# Minibinder edits against a krill reelin domain protein

A surface made largely of loops, with exposed tyrosines beside small polar residues, poses a mixed chemical problem. A binder has to cover aromatic rings while finding partners for the hydroxyls and backbone groups that it cuts off from water. The target here was such a surface on a reelin domain-containing protein from the krill Meganyctiphanes norvegica, and the binder was an 85-residue helical miniprotein. All structures were predicted, and all effects on binding were estimated from scores of those modelled interfaces, with nothing measured.

Target sequence: MFRYSLILLGLIVPLVHCYSSGAPPGACHNLMPGHGYEPQQVQSPVTLSAPATVPRGSTIKLTLKGDSGNNFLGFIVRAYEDNLGSSGHFEGILDSQTLTCDSPDDSATHFSNSIKDQVEIHWTAPNYYYTTNVTFKSTVVINYSTIFLNQPINVQVLYDPSLP

Starting binder: SEEEFEKMVEEIREEMKKEAKEIVKRMKNKSKEAQKSNLVRELHKVVDRYHKEGGYPEEITHRIEKRLMKEFVERFENGEFDENQ

In silico complex, binder last:
Amino acid sequence: MFRYSLILLGLIVPLVHCYSSGAPPGACHNLMPGHGYEPQQVQSPVTLSAPATVPRGSTIKLTLKGDSGNNFLGFIVRAYEDNLGSSGHFEGILDSQTLTCDSPDDSATHFSNSIKDQVEIHWTAPNYYYTTNVTFKSTVVINYSTIFLNQPINVQVLYDPSLP
Amino acid sequence: SEEEFEKMVEEIREEMKKEAKEIVKRMKNKSKEAQKSNLVRELHKVVDRYHKEGGYPEEITHRIEKRLMKEFVERFENGEFDENQ
Repeated sequence: MFRYSLILLGLIVPLVHCYSSGAPPGACHNLMPGHGYEPQQVQSPVTLSAPATVPRGSTIKLTLKGDSGNNFLGFIVRAYEDNLGSSGHFEGILDSQTLTCDSPDDSATHFSNSIKDQVEIHWTAPNYYYTTNVTFKSTVVINYSTIFLNQPINVQVLYDPSLP
Repeated sequence: SEEEFEKMVEEIREEMKKEAKEIVKRMKNKSKEAQKSNLVRELHKVVDRYHKEGGYPEEITHRIEKRLMKEFVERFENGEFDENQ
């Protein structure tokens, strides 16, 4: 029982932290959460929804929700403008956090791998002086080996000179 | 008139050109997608500054940004700002 109790007890810093929460940086390229498993070839049991049209510069709510009793463990959501790359930025709230792939906070991912039936995601639209369209792409993980690429959804980001 | 508008466009175009070269140089080791998304964001800031600080009317700002953003994305995709110019 030889141990320097002062050293072991007084200097045991919590060596924190391996957590595997959120999508890994490799998911930026293909929106896939890891190696080894192909996405399912059938429609995703999880739906991403958003308002169809939003004001430029506004922060909006996206909802990622499991259909009729379905749950999921993980997700990644990214926003794009056609051939312009990443668009707008996400904010971390409750069950989501941000990931930086190409521009700051340009992706949203799960905070933990807890079982979820719905996640609210906040996104701030670009503030251009013209109307544009943003496509949201998302991937969900139902369990370690079961992955779905969701159908992309489109949101019109509206420039209206009659608004502030 | 239209002559004054084109002068305004040219003034902003020159500043956007400087920004585009800086962004591509700074980000030369990043993907083209990352470069493009940062280009669009930073060029918007140029236009926004002319409106808010330079006093350009919003309607003029709208016309300028719509035109020049399309122009600069095309110039970027054609490789104009790569270091081999």

In the starting model, binder helix 2 ran from target D102 and S103, past the strand bearing L84, to the target's tyrosine loop, Y128, Y129 and Y130. Helix 3 lay along the same loop and also reached target R56, Y159 and L84. Each mutant was made from, and compared with, the best design so far, called the reference. All edited positions belong to the binder.

1. H62V was predicted to impair binding severely. In helix 3, H62 had hydrogen-bonded to the backbone of target Y129 and rested against Y130 and Y159. The mutant gave no reliable complex model. Valine has neither a ring nor a polar side-chain atom, so it probably could not replace either interaction.

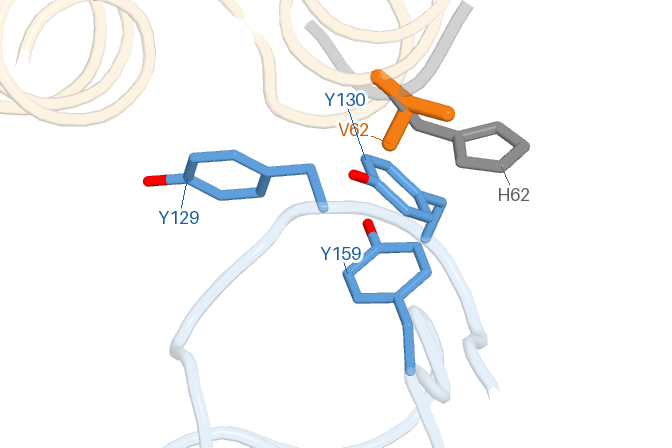
H62V beside target Y129, Y130 and Y159, with the old side chain in gray, the new one in orange and target residues in blue. Each close-up shows one of several predicted models, with close polar atoms joined by dashes; the description keeps to bonds found in a majority of the models.

2. E65V was far inferior by the score. E65, in helix 3, had lain against all three tyrosines of the target loop and hydrogen-bonded to the Y129 backbone. The valine mutant could not be placed with confidence. A short nonpolar side chain presumably lacked both the reach and the acceptor oxygen needed here.

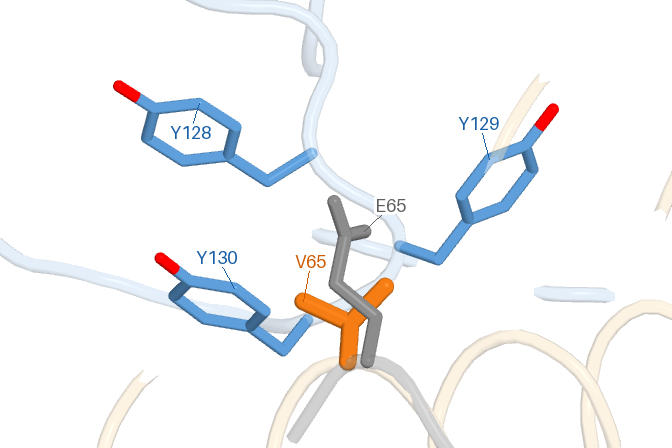
E65V laid onto the reference pose, with target Y128, Y129 and Y130.

3. With V40A, predicted affinity increased. V40 in helix 2 had touched target L84 and Y128. Alanine kept only the L84 contact, while binder M69 gained one with Y128. Removing the branched side chain may have let the neighboring groups fit together more comfortably. This mutant became the reference.

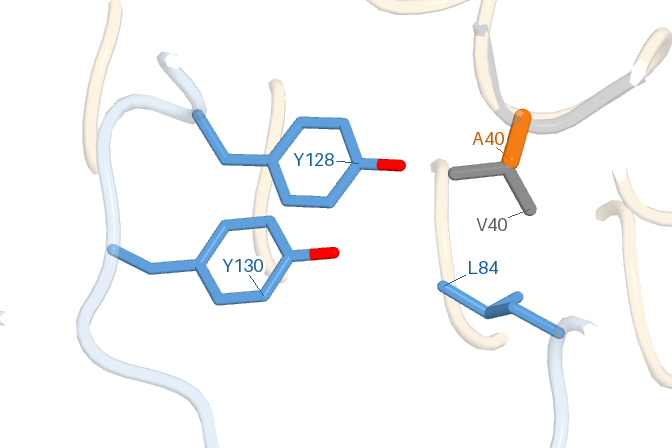
V40A with target L84, Y128 and Y130.

4. E58L sharply decreased predicted affinity. In helix 3, E58 had formed a salt bridge with target R56, hydrogen-bonded to Y159 and touched Y129 and Y159. Leucine can make neither polar interaction, which may have mattered in this background, but there was no dependable pose in which to check.

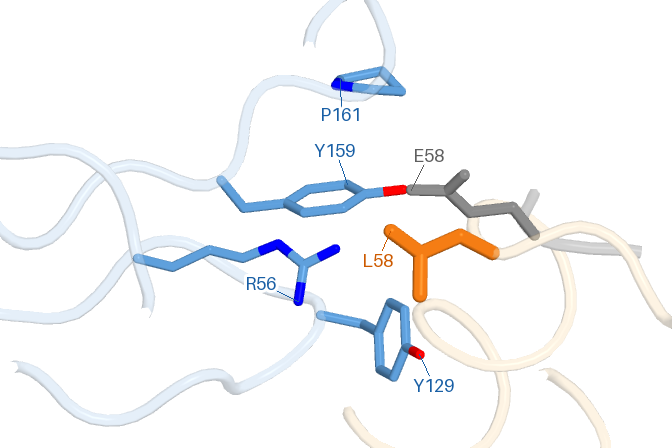
E58L laid onto the reference pose, with target R56, Y129, Y159 and P161.

5. K36E was predicted to impair binding greatly. K36 in helix 2 had lain along target N83 and L84, and the mutant's placement was uncertain. The edit shortened the hydrocarbon stretch available to those residues and reversed the charge on a helix that also faced target D102. Either change could have contributed.

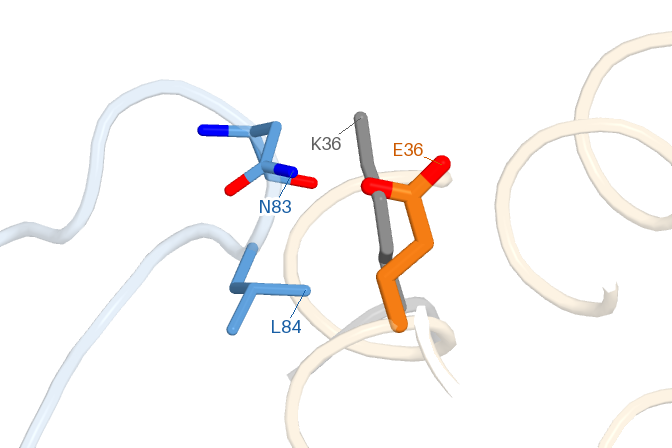
K36E laid onto the reference pose, with target N83 and L84.

6. A40E+H51Y scored far below the reference. In helix 2, A40 had touched target L84 and H51 had touched Y129. No trustworthy pose emerged. A carboxylate beside a leucine could be costly to strip of water, and tyrosine needs more room than histidine, but the effects of the two edits could not be separated.

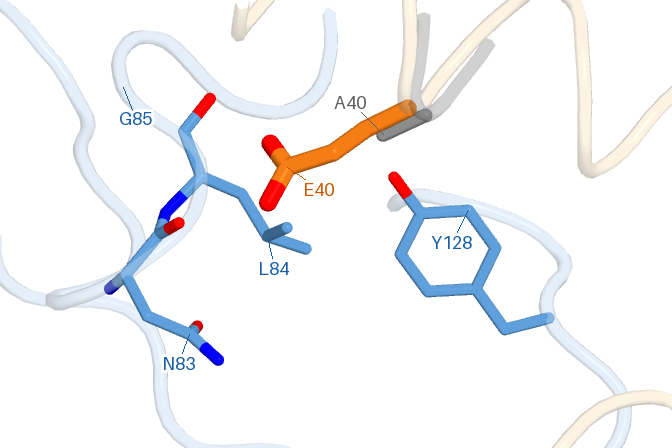
A40E laid onto the reference pose, with target N83, L84, G85 and Y128.

7. E58Y caused a large drop in predicted affinity. It removed the glutamate that had paired with target R56 and hydrogen-bonded to Y159, and the complex was no longer modelled confidently. Tyrosine offered a hydroxyl but no charge, and its rigid ring may have fitted poorly between target Y129 and Y159.

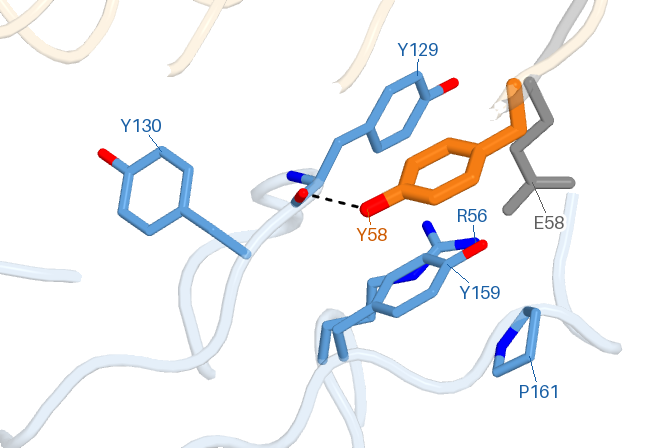
E58Y with target R56, Y129, Y130, Y159 and P161.

8. A40T+E65D was much inferior by the score. A40 had touched target L84, while E65 had contacted Y128 and Y130 and bonded to the Y129 backbone. The mutant lacked a reliable pose. Threonine restored branching at position 40, and aspartate kept the charge at 65 with one methylene less reach. Either might have spoiled the fit.

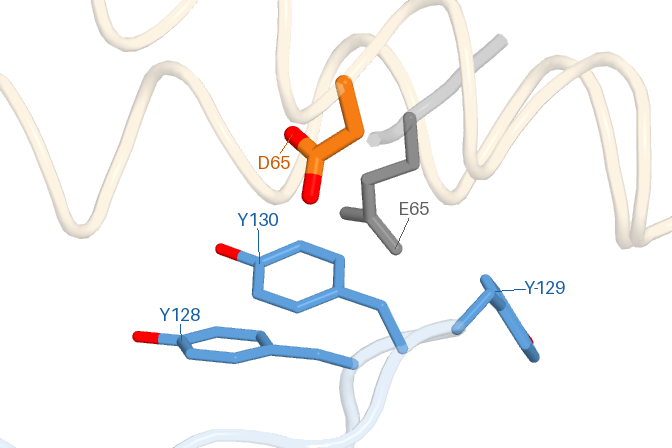
E65D with target Y128, Y129 and Y130.

9. K66G+M69R was predicted to impair binding heavily. In helix 3, K66 had leaned on target Y130, and M69 had spanned L84, Y128 and Y130. No convincing complex was obtained. Glycine removes a side chain and tends to destabilize helices, while arginine brought a charge to a largely nonpolar patch, so both edits were plausible causes.

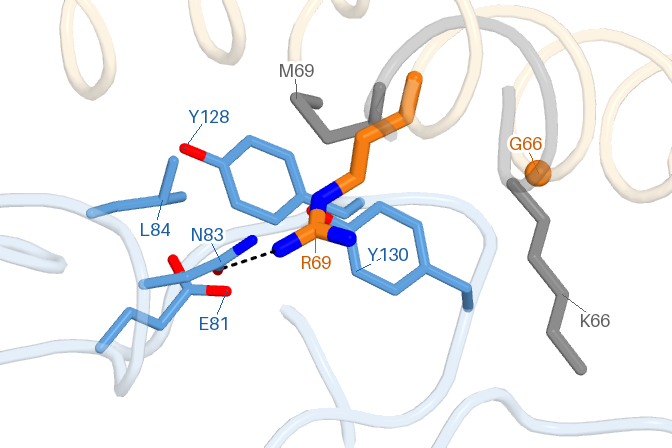
K66G+M69R with target E81, N83, L84, Y128 and Y130.

10. For M69K alone, predicted affinity fell steeply. Lysine still reached target L84 and Y130 but lost the contact that methionine had made with Y128. Elsewhere, binder E65 gained a contact with target Y129, and binder R41 lost one with S103. Although the side chains are similar in length, this patch appeared to suit an uncharged thioether better than an ammonium group.

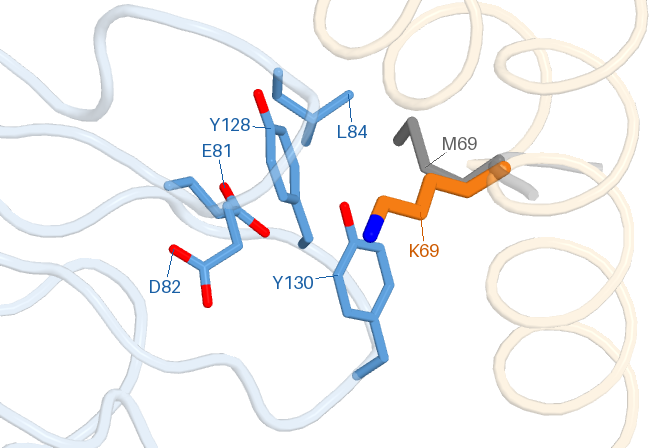
M69K with target E81, D82, L84, Y128 and Y130.

11. T61V was superior by the score. Both residues touched target Y129 from helix 3, and replacing the hydroxyl with a methyl group probably gave that ring a better nonpolar partner of the same shape. Binder V47 also picked up a contact with Y129, and binder S37 one with target S86. The gain came despite binder E33 moving near the like-charged target D102. The reference now carried V40A+T61V.

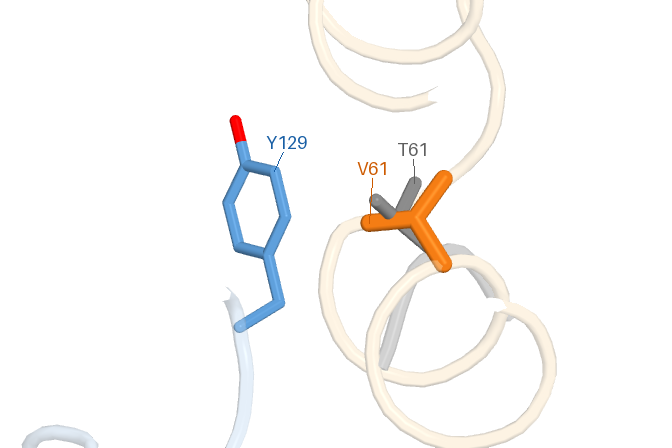
T61V with target Y129.

12. A40P left predicted affinity essentially unchanged. Proline kept the contact with target L84 and added Y128. Binder S37 gained a hydrogen bond to the target S86 backbone but lost its contact with G85, and both S37 and N38 lost their hydrogen bonds to target S103. The gains and losses may have offset each other. Alanine was retained.

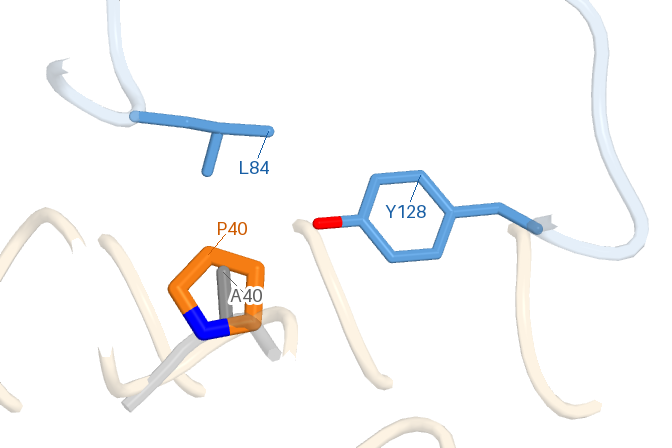
A40P with target L84 and Y128.

13. D48E+E58L was predicted to improve binding. D48 in helix 2 had hydrogen-bonded to target Y129, whereas E48 only grazed it. L58 gave up the salt bridge with target R56 and the hydrogen bond to Y159, but lay against Y129, Y159 and P161, a plausible hydrophobic exchange. The same leucine had fared very poorly in mutant 4, which had neither E48 nor V61. Its effect therefore seemed to depend on its surroundings, and neither edit could be credited alone. Both were carried into the reference.

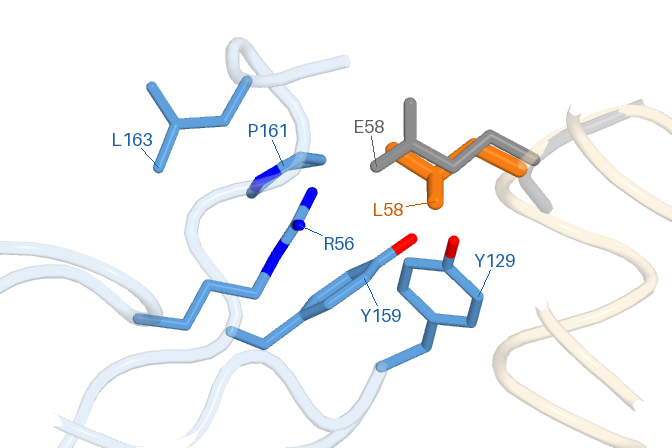
E58L with target R56, Y129, Y159, P161 and L163.

14. H44A+V47I greatly decreased predicted affinity. In helix 2, H44 had hydrogen-bonded to the target N127 backbone and touched Y128 and Y129, while V47 had touched Y129. The mutant had no well-defined pose. Losing the imidazole was a likely cost, though crowding by the larger isoleucine could not be excluded.

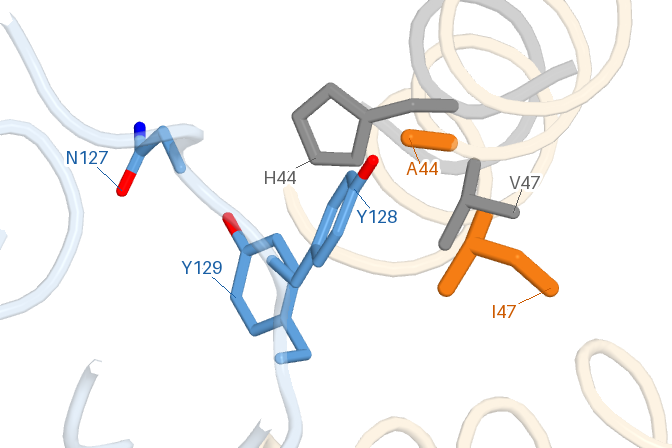
H44A+V47I with target N127, Y128 and Y129.

15. By the score, E65K was far inferior. It replaced the glutamate that contacted target Y128, Y129 and Y130, and it yielded no credible pose. Lysine has the length but cannot accept a hydrogen bond. Together with the valine and aspartate mutants, this suggested that the Y129 backbone needed an acceptor held at glutamate's reach.

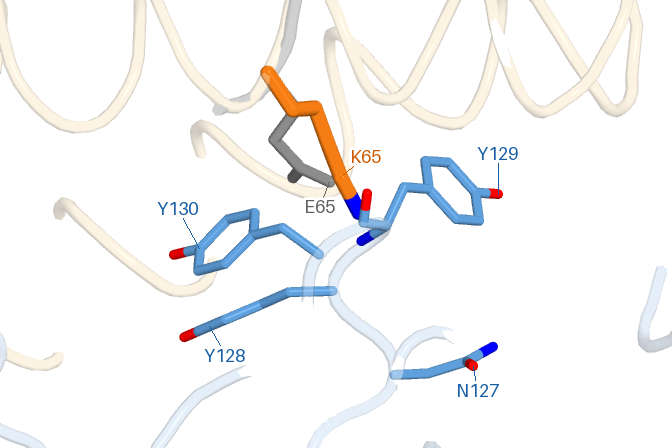
E65K laid onto the reference pose, with target N127, Y128, Y129 and Y130.

16. E33D+K52Y was predicted to impair binding markedly. Both helix 2 positions were peripheral, with E33 just brushing target G85, S86 and D102, and K52 just brushing Y129 and P164. The mutant could not be positioned reliably, and such light contacts did not explain so large a loss.

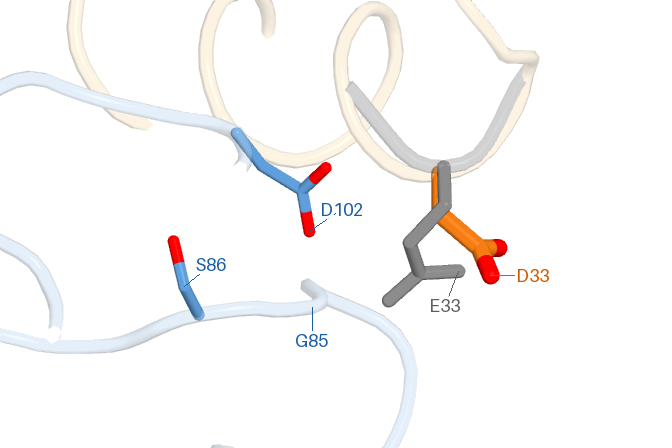
E33D laid onto the reference pose, with target G85, S86 and D102.

17. Predicted affinity decreased substantially with H51I. Isoleucine touched target Y129, as histidine had, but binder L58 lost its contacts with target Y159 and P161, and binder E65 lost its contact with the Y129 side chain. Replacing a flat ring with a branched group may have shifted how helix 3 sat against the target.

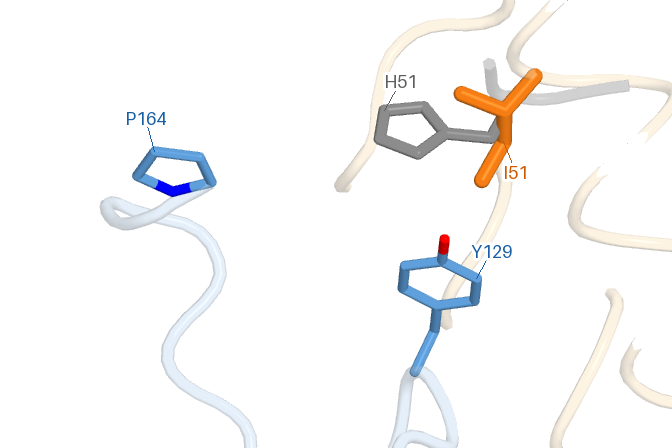
H51I with target Y129 and P164.

18. E33M+K36Y was greatly inferior by the score. Where E33 had made only glancing contacts, M33 touched target L84 and G85 and formed a backbone-to-backbone hydrogen bond with G85. Y36 kept the lysine's contact with target L84 but lost N83. Binder S37 and N38 both lost their hydrogen bonds to target S103, and N38 also lost its bond to the D102 backbone. The new contacts apparently did not repay these losses, which could not be assigned to one edit.

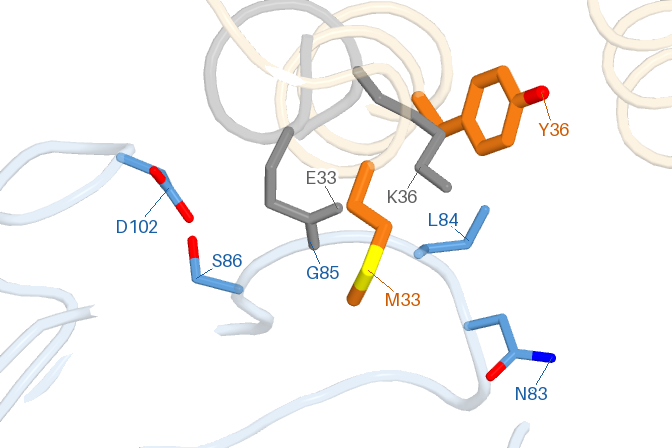
E33M+K36Y with target N83, L84, G85, S86 and D102.

The best design overall was mutant 13, carrying V40A+D48E+E58L+T61V. It was far superior to the starting binder by the score, and its interface was predicted with confidence.

Final binder: SEEEFEKMVEEIREEMKKEAKEIVKRMKNKSKEAQKSNLARELHKVVERYHKEGGYPLEIVHRIEKRLMKEFVERFENGEFDENQ

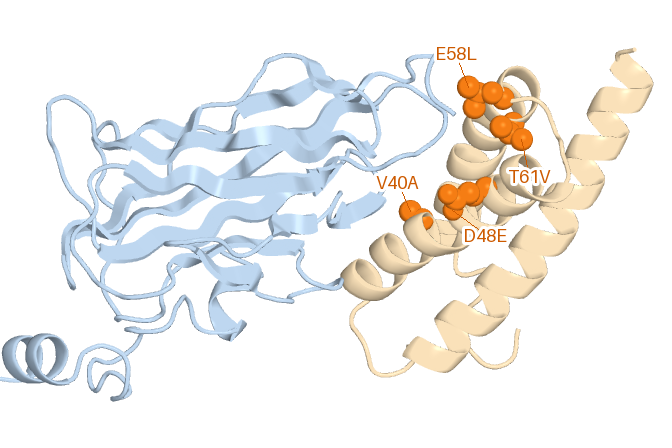
The final complex, with the target in pale blue, the binder in pale orange and side chains that differ from the start as orange spheres.

The predictions favored a binder that surrounded target Y129 with side chains while hydrogen-bonding to the backbone of its loop. Binder H44, H62 and E65 supplied those bonds, and V47, H51, L58 and V61 supplied further cover. Valine was preferred to threonine at 61, and histidine to isoleucine at 51. Leucine at 58 was favored only in the design that also had E48 and V61; in the earlier background, glutamate was much better.

Near target L84, the models favored a compact residue at binder position 40, with lysine at 36 and uncharged methionine at 69. Binder S37, N38 and R41 formed a polar network with target S86, G88, D102 and S103, although none of the three was edited directly. The predictions argued against removing the loop's hydrogen-bond partners, putting glutamate at 36 or a positive charge at 69, and adding hydrophobic contact at the rim at the expense of that polar network.